Side-chain substitutions in a minibinder against KdsC

The target is KdsC, the 3-deoxy-D-manno-octulosonate 8-phosphate phosphatase of Pseudomonadota, which helps supply a sugar used in lipopolysaccharide. The binder is a minibinder of 93 residues.

Target sequence: MLPNDLPADIRDRAARVKLAVFDVDGVLTDGKLFFAADGHEIKAFHVLDGLGFKRLLANGIEVAVITSRMSHVVTERMATLGVAHVYQDQQDKRACLDELLHALKLDASQVAYTGDDLPDLAPMQKVGLAIAVANAHPWVRERAHWRTRLAGGNGAAREVCDLLLGAQGRAETELAAFLR

Starting binder sequence: LTDVKEGEADIFLFLRPDRLRIYVVYMEGGRPKVLAFAVPITPEEYERIKGMSDEELLRLADVAAERYAPAYIKDRVLRALRLERRVELHVVN

Folding the sequences together gives this model.
């Protein structure tokens, strides 16, 4: 689960995380928008990310998504994964994050935030572990603590899930559960 | 994550000019769970909610859950709202 040469600072940050927050477009998807002539909305999610979220939840790490768009496809996808924290139509992602932290009685140092674009900068500056996906805007990458190797929609969010589980000492238990 | 106990639910209401955001925090199997949804509101509703007592806020949460909680969490929200409840109102500009 962990890279061989993970910096101690990143491992320590990941070990404190109780809440993993993800942007949707460009993080759980590749950032492309599909416009059908009949108005149907289509998003492509990666199955690796889905299992990653389920494993975080099973290990007591809460998951949230915060998106500036509104899509019932996101609602349905998150429901099938058991993700209860789905905040859509959020033009101020920092304010949304602050409300969630209050409700959960969490400190910002206990949060990982994964983003790809400029609206993610404000919440990323607040959290204990700011993560940029490989396809993120250069300013977002520059200000992140850690950067995924994989792009959004191509396993980036799963890579974050594996980082958190590995940093919290769950790698052997998780592997054993799936070798049975 | 939270100080809520088994059999309890903490309800956080974040009142914004155009929406009320509702968070229901409860314990399930020794793990804290948070369910959340939003309610569109009018300026008149904004002013009315600011003045509500805890009892009135709890009744509002019940009505809001029935009407606005998304289908995939509605049953869980309604079950959590039957627990021993505490409510906090936070007015957000």
């Amino acid at each position: 689960m962990l890279p061989n040469d993970l910096p101690a600072d990143i491992r320590d940050r990941a070990a404190r995380v109780k809440l993993a927050v993800f942007d949707v477009d460009g993080v759980l998807t590749d950032g492309k928008l599909f416009f059908a002539a009949d108005g149907h909305e289509i998003k492509a999610f990666h199955v690796l990310d889905g299992l990653g979220f389920k494993r975080l939840l099973a290990n007591g790490i809460e998951v949230a998504v915060i998106t500036s768009r509104m899509s019932h496809v996101v609602t349905e996808r998150m429901a099938t994964l058991g993700v209860a924290h789905v905040y859509q139509d959020q033009q101020d992602k920092r304010a949304c994050l602050d409300e969630l932290l209050h409700a959960l009685k969490l400190d910002a140092s206990q949060v990982a935030y994964t983003g790809d674009d400029l609206p993610d900068l404000a919440p990323m500056q607040k959290v204990g572990l700011a993560i940029a996906v490989a396809n993120a805007h250069p300013w977002v990458r520059e200000r992140a603590h850690w950067r995924t190797r994989l792009a959004g929609g191509n396993g980036a969010a799963r890579e974050v899930c594996d980082l958190l589980l590995g940093a919290q000492g769950r790698a052997e238990t998780e592997l054993a559960a799936f070798l049975r | 994550l939270t100080d809520v106990k088994e059999g309890e639910a903490d309800i956080f209401l974040f009142l914004r000019p155009d929406r009320l955001r509702i968070y229901v925090v409860y314990m399930e199997g020794g793990r804290p769970k948070v369910l959340a949804f939003a309610v569109p509101i009018t300026p008149e509703e904004y002013e009315r909610i600011k003045g509500m007592s805890d009892e009135e806020l709890l009744r509002l949460a019940d009505v809001a859950a029935e009407r606005y909680a998304p289908a995939y969490i509605k049953d869980r929200v309604l079950r959590a709202l039957r627990l021993e409840r505490r409510v906090e109102l936070h007015v957000v500009n």

The site on the target comprises a helix bearing C96, E99, L100, H102, A103 and L104, a neighboring strand that includes H85 and Y87, and the loops around them. The binder faces this surface mainly with residues from four strands. All structures here are computed, and every effect described rests on how a predictive model rates the interface, with nothing measured. Each variant is compared with the parent sequence, meaning the best design up to that point, and all substitutions are in the binder.

Variant 1. F12->D lowers predicted affinity. In the parent sequence, F12 lies on the binder's first strand and rests against H102 and A103 of the target helix. With aspartate there, the model cannot place the binder reliably. A likely reason is that a short, charged side chain cannot cover the surface the ring covers, and is costly to withdraw from water.

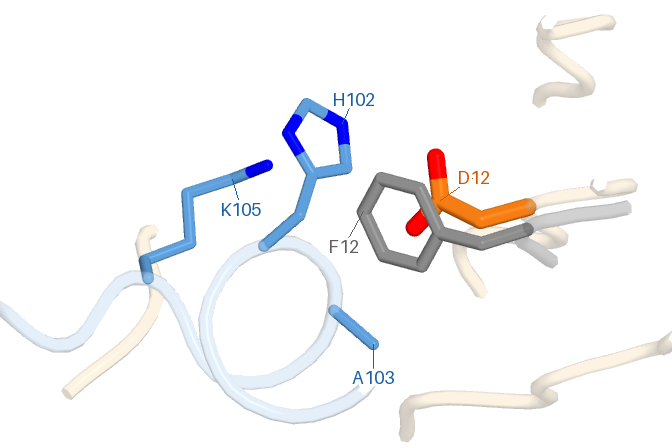
The F12->D substitution beside target H102, A103 and K105, with the old side chain in gray, the new one in orange and target residues in blue. In every panel, a dashed line is a polar contact in that particular model; the text follows the consensus of the predictions, so the two can differ.

Variant 2. R21->F is disfavored by the calculation. R21, on the binder's second strand, forms a salt bridge with target E99, whereas the phenylalanine variant has no dependable docked arrangement. A phenyl ring offers a carboxylate neither positive charge nor a hydrogen bond donor, so loss of that pairing is the probable cause.

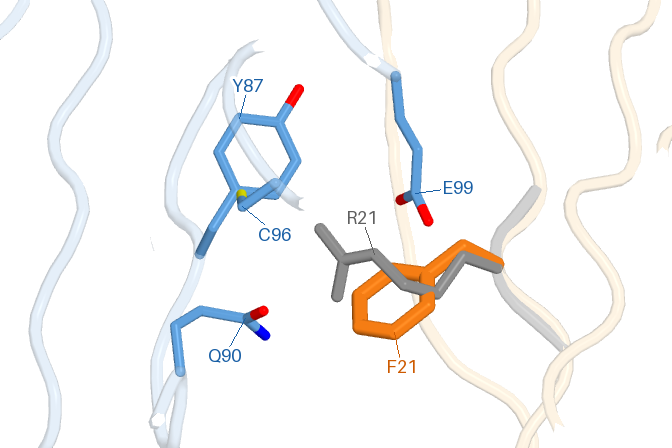
R21->F, with the variant superimposed on the parent's pose, near target Y87, Q90, C96 and E99.

Variant 3. With Y23->K, the design is predicted to bind more weakly. Y23 projects from the binder's second strand to meet target Y87, E99, L100 and A103, spanning the strand and the helix. The lysine variant's placement is uncertain. Although lysine could in principle pair with target E99, its narrow, flexible chain seems a poor replacement for a ring on this largely nonpolar patch.

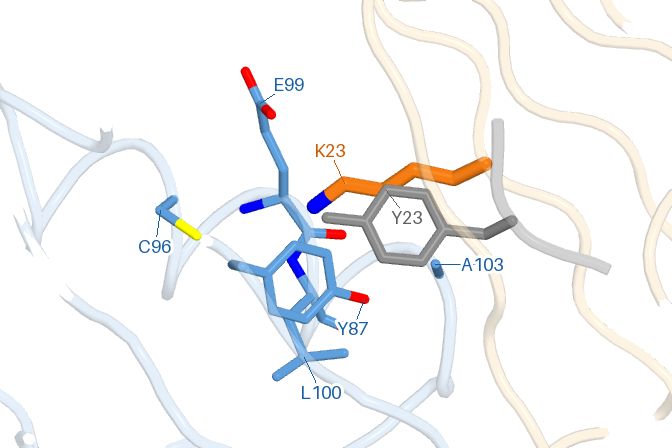
Y23->K among target Y87, C96, E99, L100 and A103.

Variant 4. F14->D makes predicted affinity fall. F14 sits next to F12 on the same face of the binder's first strand and lies against target E99 and H102. No trustworthy binding geometry emerges for the variant. Aspartate removes the ring and would bring a negative charge close to target E99, and either change could be responsible.

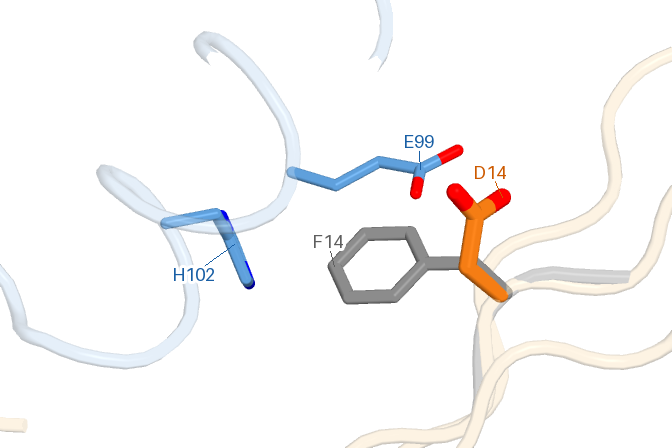
F14->D, overlaid on the parent's pose, with target E99 and H102.

Variant 5. F14->T also gives lower predicted affinity. The ring that meets target E99 and H102 is again gone, and the binder's position is again in doubt. Threonine is neutral and well suited to strands, so charge repulsion cannot explain both results at this position. The shared loss of a broad packing surface is the simpler inference.

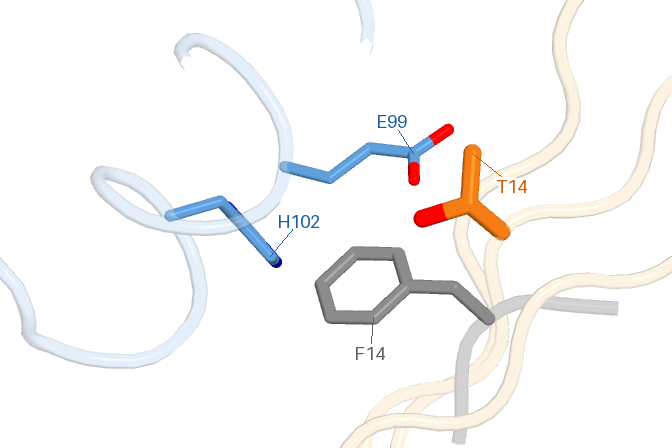
F14->T next to target E99 and H102.

Variant 6. F12->Y leaves predicted affinity about the same. Tyrosine preserves the contacts with target H102 and A103 and adds a hydrogen bond to target K105. Set beside variant 1, this suggests that the ring does the useful work, while a bond to a flexible lysine may be worth little more than the bonds to water it replaces. The parent sequence keeps F12.

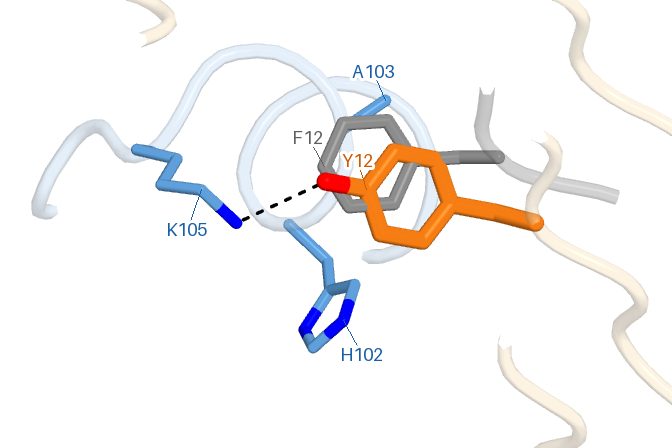
F12->Y with target H102, A103 and K105.

Variant 7. H90->D is disfavored by the calculation. H90, on the binder's fourth strand, both leans against target H102 and hydrogen-bonds to it. The aspartate variant is not docked with any certainty. Aspartate can accept a hydrogen bond, but it presumably lacks the reach and flat surface with which one histidine meets the other.

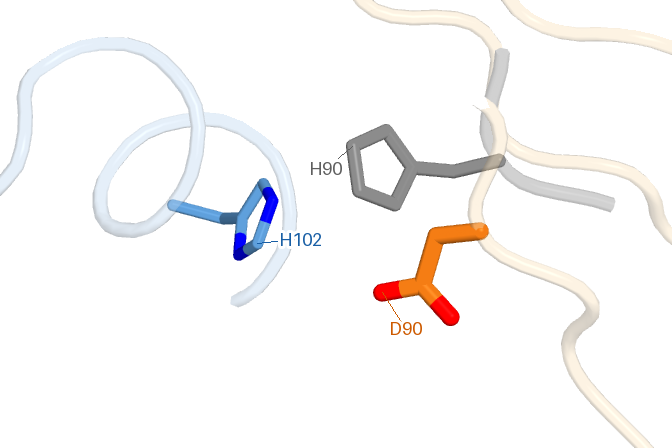
H90->D opposite target H102.

Variant 8. D3->Q has no appreciable effect on predicted affinity. The residue lies in the binder's N-terminal loop and only grazes target K105, whether it is aspartate or glutamine. Opposite charges in such marginal contact apparently contribute little, and the starting design remains the parent sequence.

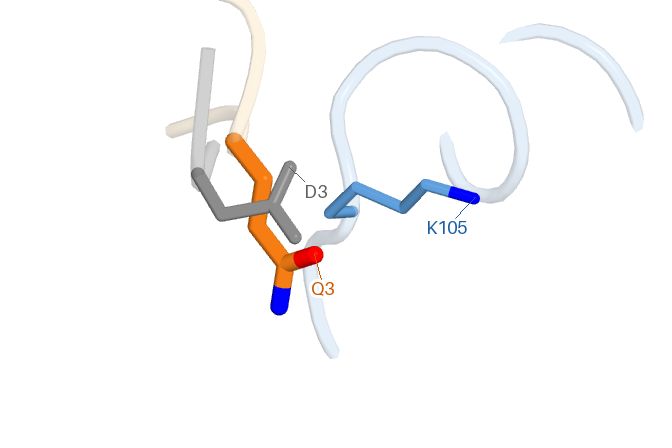
D3->Q near target K105.

Variant 9. With Y23->W, the design is predicted to bind far more tightly. Tryptophan keeps the contacts with target Y87, E99 and L100, meets C96 in place of A103, and forms a hydrogen bond to E99. Elsewhere, binder T2 gains a hydrogen bond from its backbone to that of target L104. The indole plausibly suits this patch because it combines a wide nonpolar face with an NH donor beside an acidic residue, though the new backbone bond may also contribute. This variant becomes the parent sequence.

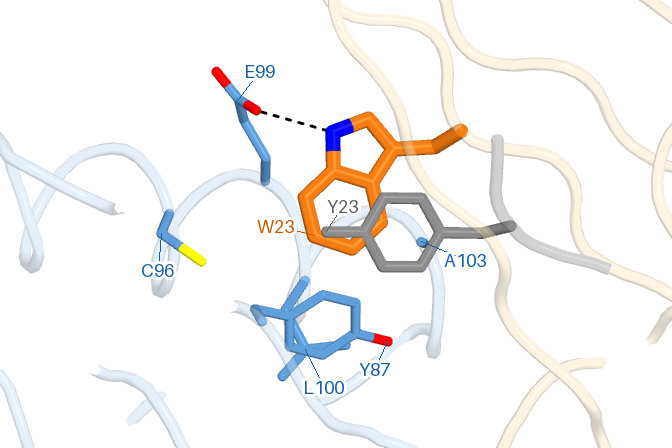
Y23->W surrounded by target Y87, C96, E99, L100 and A103.

Variant 10. F12->G lowers predicted affinity sharply. Glycine leaves no side chain to cover target H102 and A103, and the model finds no convincing placement even with W23 in the binder. Glycine may also loosen the strand. Of the residues tried at binder position 12, only the aromatic ones sustain the prediction.

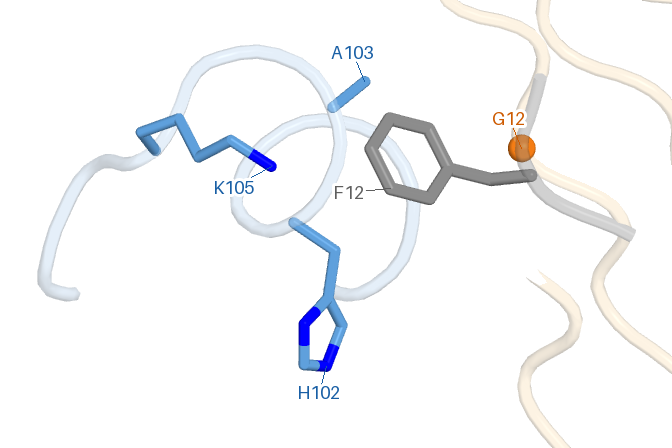
F12->G alongside target H102, A103 and K105.

Variant 11. F14->M yields a design predicted to bind more weakly. Methionine still touches target E99 and H102, but binder W23 loses its contact with target C96, and binder E88 loses its hydrogen bond to target H102. Taken with the aspartate and threonine results, this suggests that hydrophobic character alone is insufficient here. The rigid phenyl ring may also help hold neighboring contacts in place.

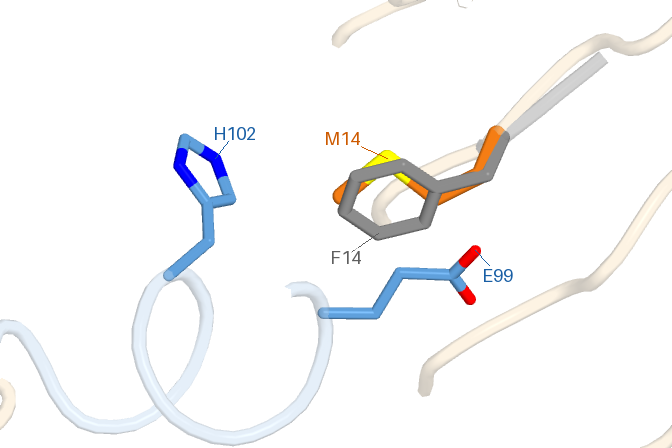
F14->M against target E99 and H102.

Variant 12. On making R16->K, predicted affinity falls. Both residues reach from the binder's first strand to form a salt bridge with target E99, so the contacts do not explain the difference. Arginine's longer reach and planar array of donors may give better geometry. Conserving a charge does not necessarily conserve its contribution.

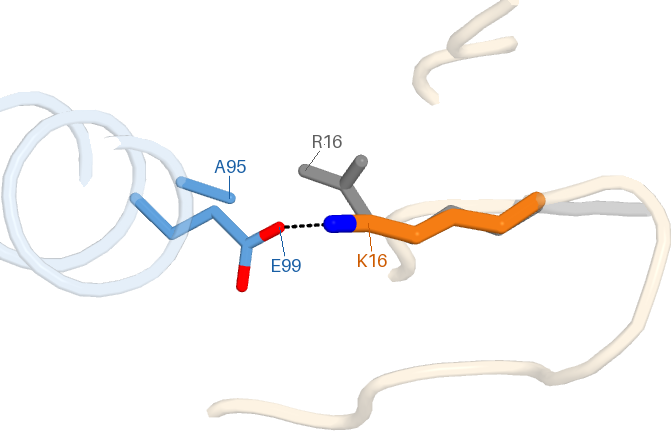
R16->K with target A95 and E99.

Variant 13. V34->A raises predicted affinity greatly. V34, on the binder's third strand, touches target H85, L100 and L104 and makes a backbone hydrogen bond to target Y87. Alanine gives up that packing, keeps the bond to Y87 and adds a backbone hydrogen bond to H85. Binder P32 also gains a backbone hydrogen bond to target H85, while binder W23 loses contact with target C96. The likely explanation is that the branched valine holds the two chains apart, and the smaller alanine lets the binder's strand settle against the target's. The parent sequence now carries both W23 and A34.

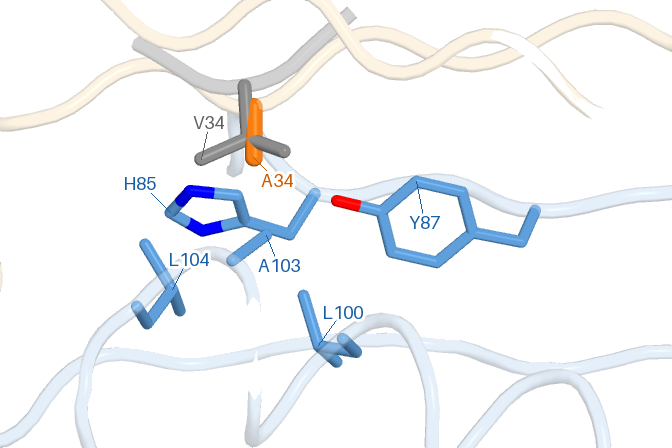
V34->A amid target H85, Y87, L100, A103 and L104.

Variant 14. R21->Y is strongly disfavored by the calculation. In the current parent sequence, R21 lies along target E99, forms a salt bridge with it and hydrogen-bonds to target Q90. Tyrosine retains only a glancing contact with E99. As with phenylalanine in variant 2, a neutral ring appears unable to stand in for arginine, even when it carries a hydroxyl group.

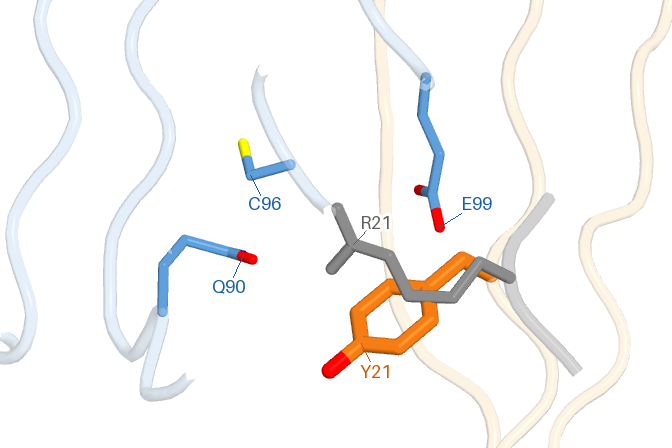
R21->Y beside target Q90, C96 and E99.

Variant 15. With L1->I, predicted affinity is essentially unchanged. Leucine at the binder's N terminus rests on target L104 and L106, and isoleucine keeps these contacts while also reaching target E62. A chain end can probably adjust to either of these similar nonpolar shapes. The substitution is not carried forward.

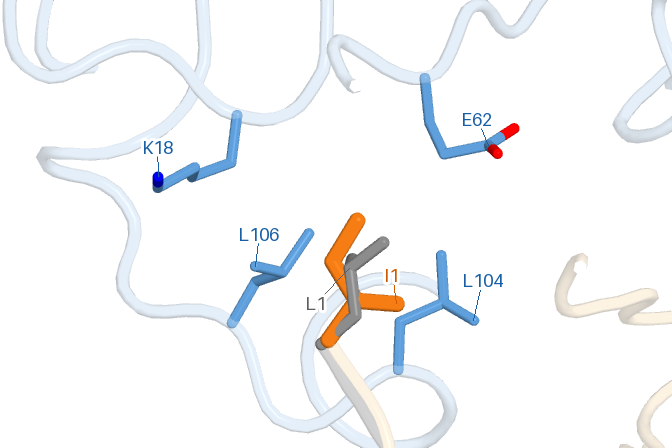
L1->I near target K18, E62, L104 and L106.

Variant 16. L35->Q is neither favored nor disfavored by the calculation. L35, on the binder's third strand, makes no consistent contact with the target, and glutamine merely brushes target A84. Binder R21 loses its packing against target E99, at no evident cost. Side chains alternate between the faces of a strand, so position 35 probably points away from the main interface. The parent sequence keeps leucine.

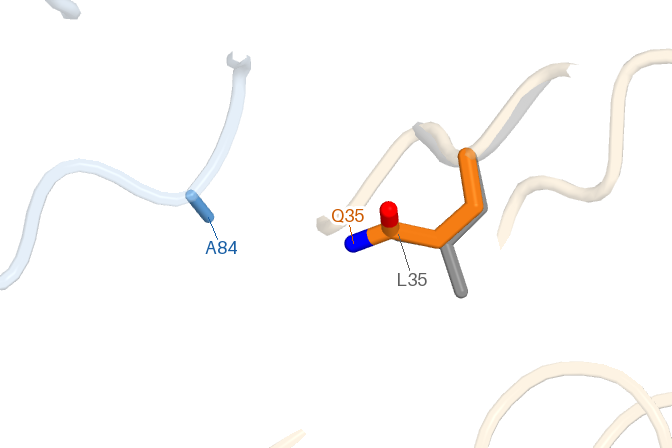
L35->Q and target A84.

Variant 17. A36->V gives about the same predicted affinity. Both side chains extend from the binder's third strand to target Y87, and with valine, binder W23 regains its contact with target C96. That contact therefore seems to matter little by itself. The choice between alanine and valine, so consequential at position 34, makes little difference two residues along, and A36 is retained.

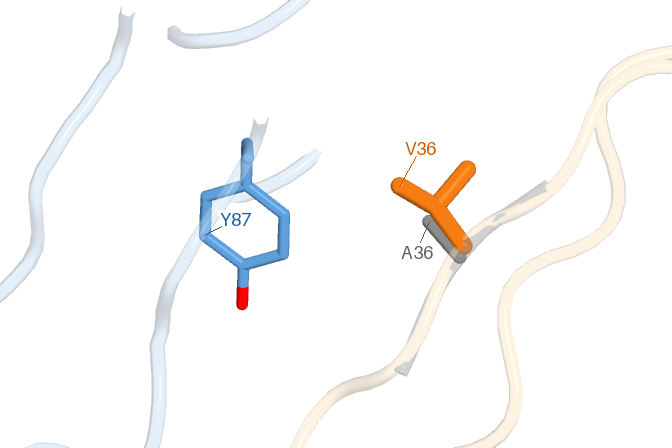
A36->V facing target Y87.

The best design of the series is variant 13, which differs from the start by Y23->W + V34->A. Its predicted affinity is far higher than that of the starting design, and its interface is modelled with confidence.

Final binder sequence: LTDVKEGEADIFLFLRPDRLRIWVVYMEGGRPKALAFAVPITPEEYERIKGMSDEELLRLADVAAERYAPAYIKDRVLRALRLERRVELHVVN

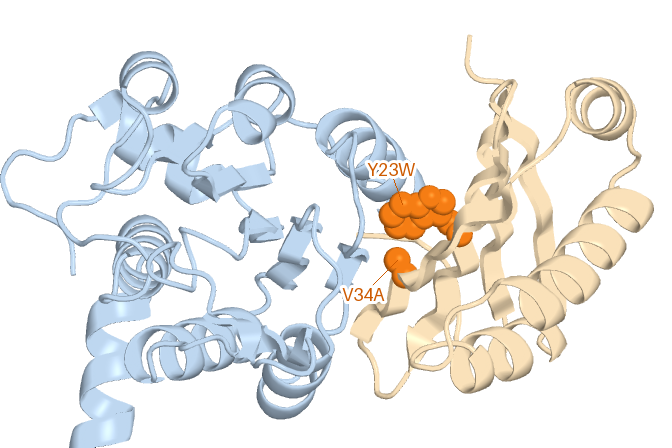
The whole final complex, with the target in pale blue, the binder in pale orange and the side chains from Y23->W + V34->A as orange spheres.

The predictions favor a binder that covers the target helix with aromatic rings and supplies donors to target E99. Tryptophan at binder position 23 does both, meeting target Y87, L100 and A103 in the final model while hydrogen-bonding to E99. Position 12 takes phenylalanine or tyrosine over target H102 and A103, and position 14 does best with phenylalanine over E99 and H102. Arginine is preferred at binder positions 16 and 21, each paired with target E99. Binder E88 hydrogen-bonds to target H102, and histidine is favored over aspartate at binder position 90 in the starting design, although H90 is not among the final contacts.

Along the target strand, the predictions favor close backbone approach: alanine at binder position 34 accompanies hydrogen bonds to target H85 and Y87. Binder R31, which forms a salt bridge with target E62, and binder Y72, which rests on target M70 and T75, extend the final interface, but no variant tests them. The substitutions tried at binder positions 1, 3, 35 and 36 make little computed difference. The changes to avoid, by these predictions, are removing a ring at 12, 14 or 23, replacing arginine with lysine at 16 or with a neutral aromatic residue at 21, and crowding position 34 with a branched side chain such as valine.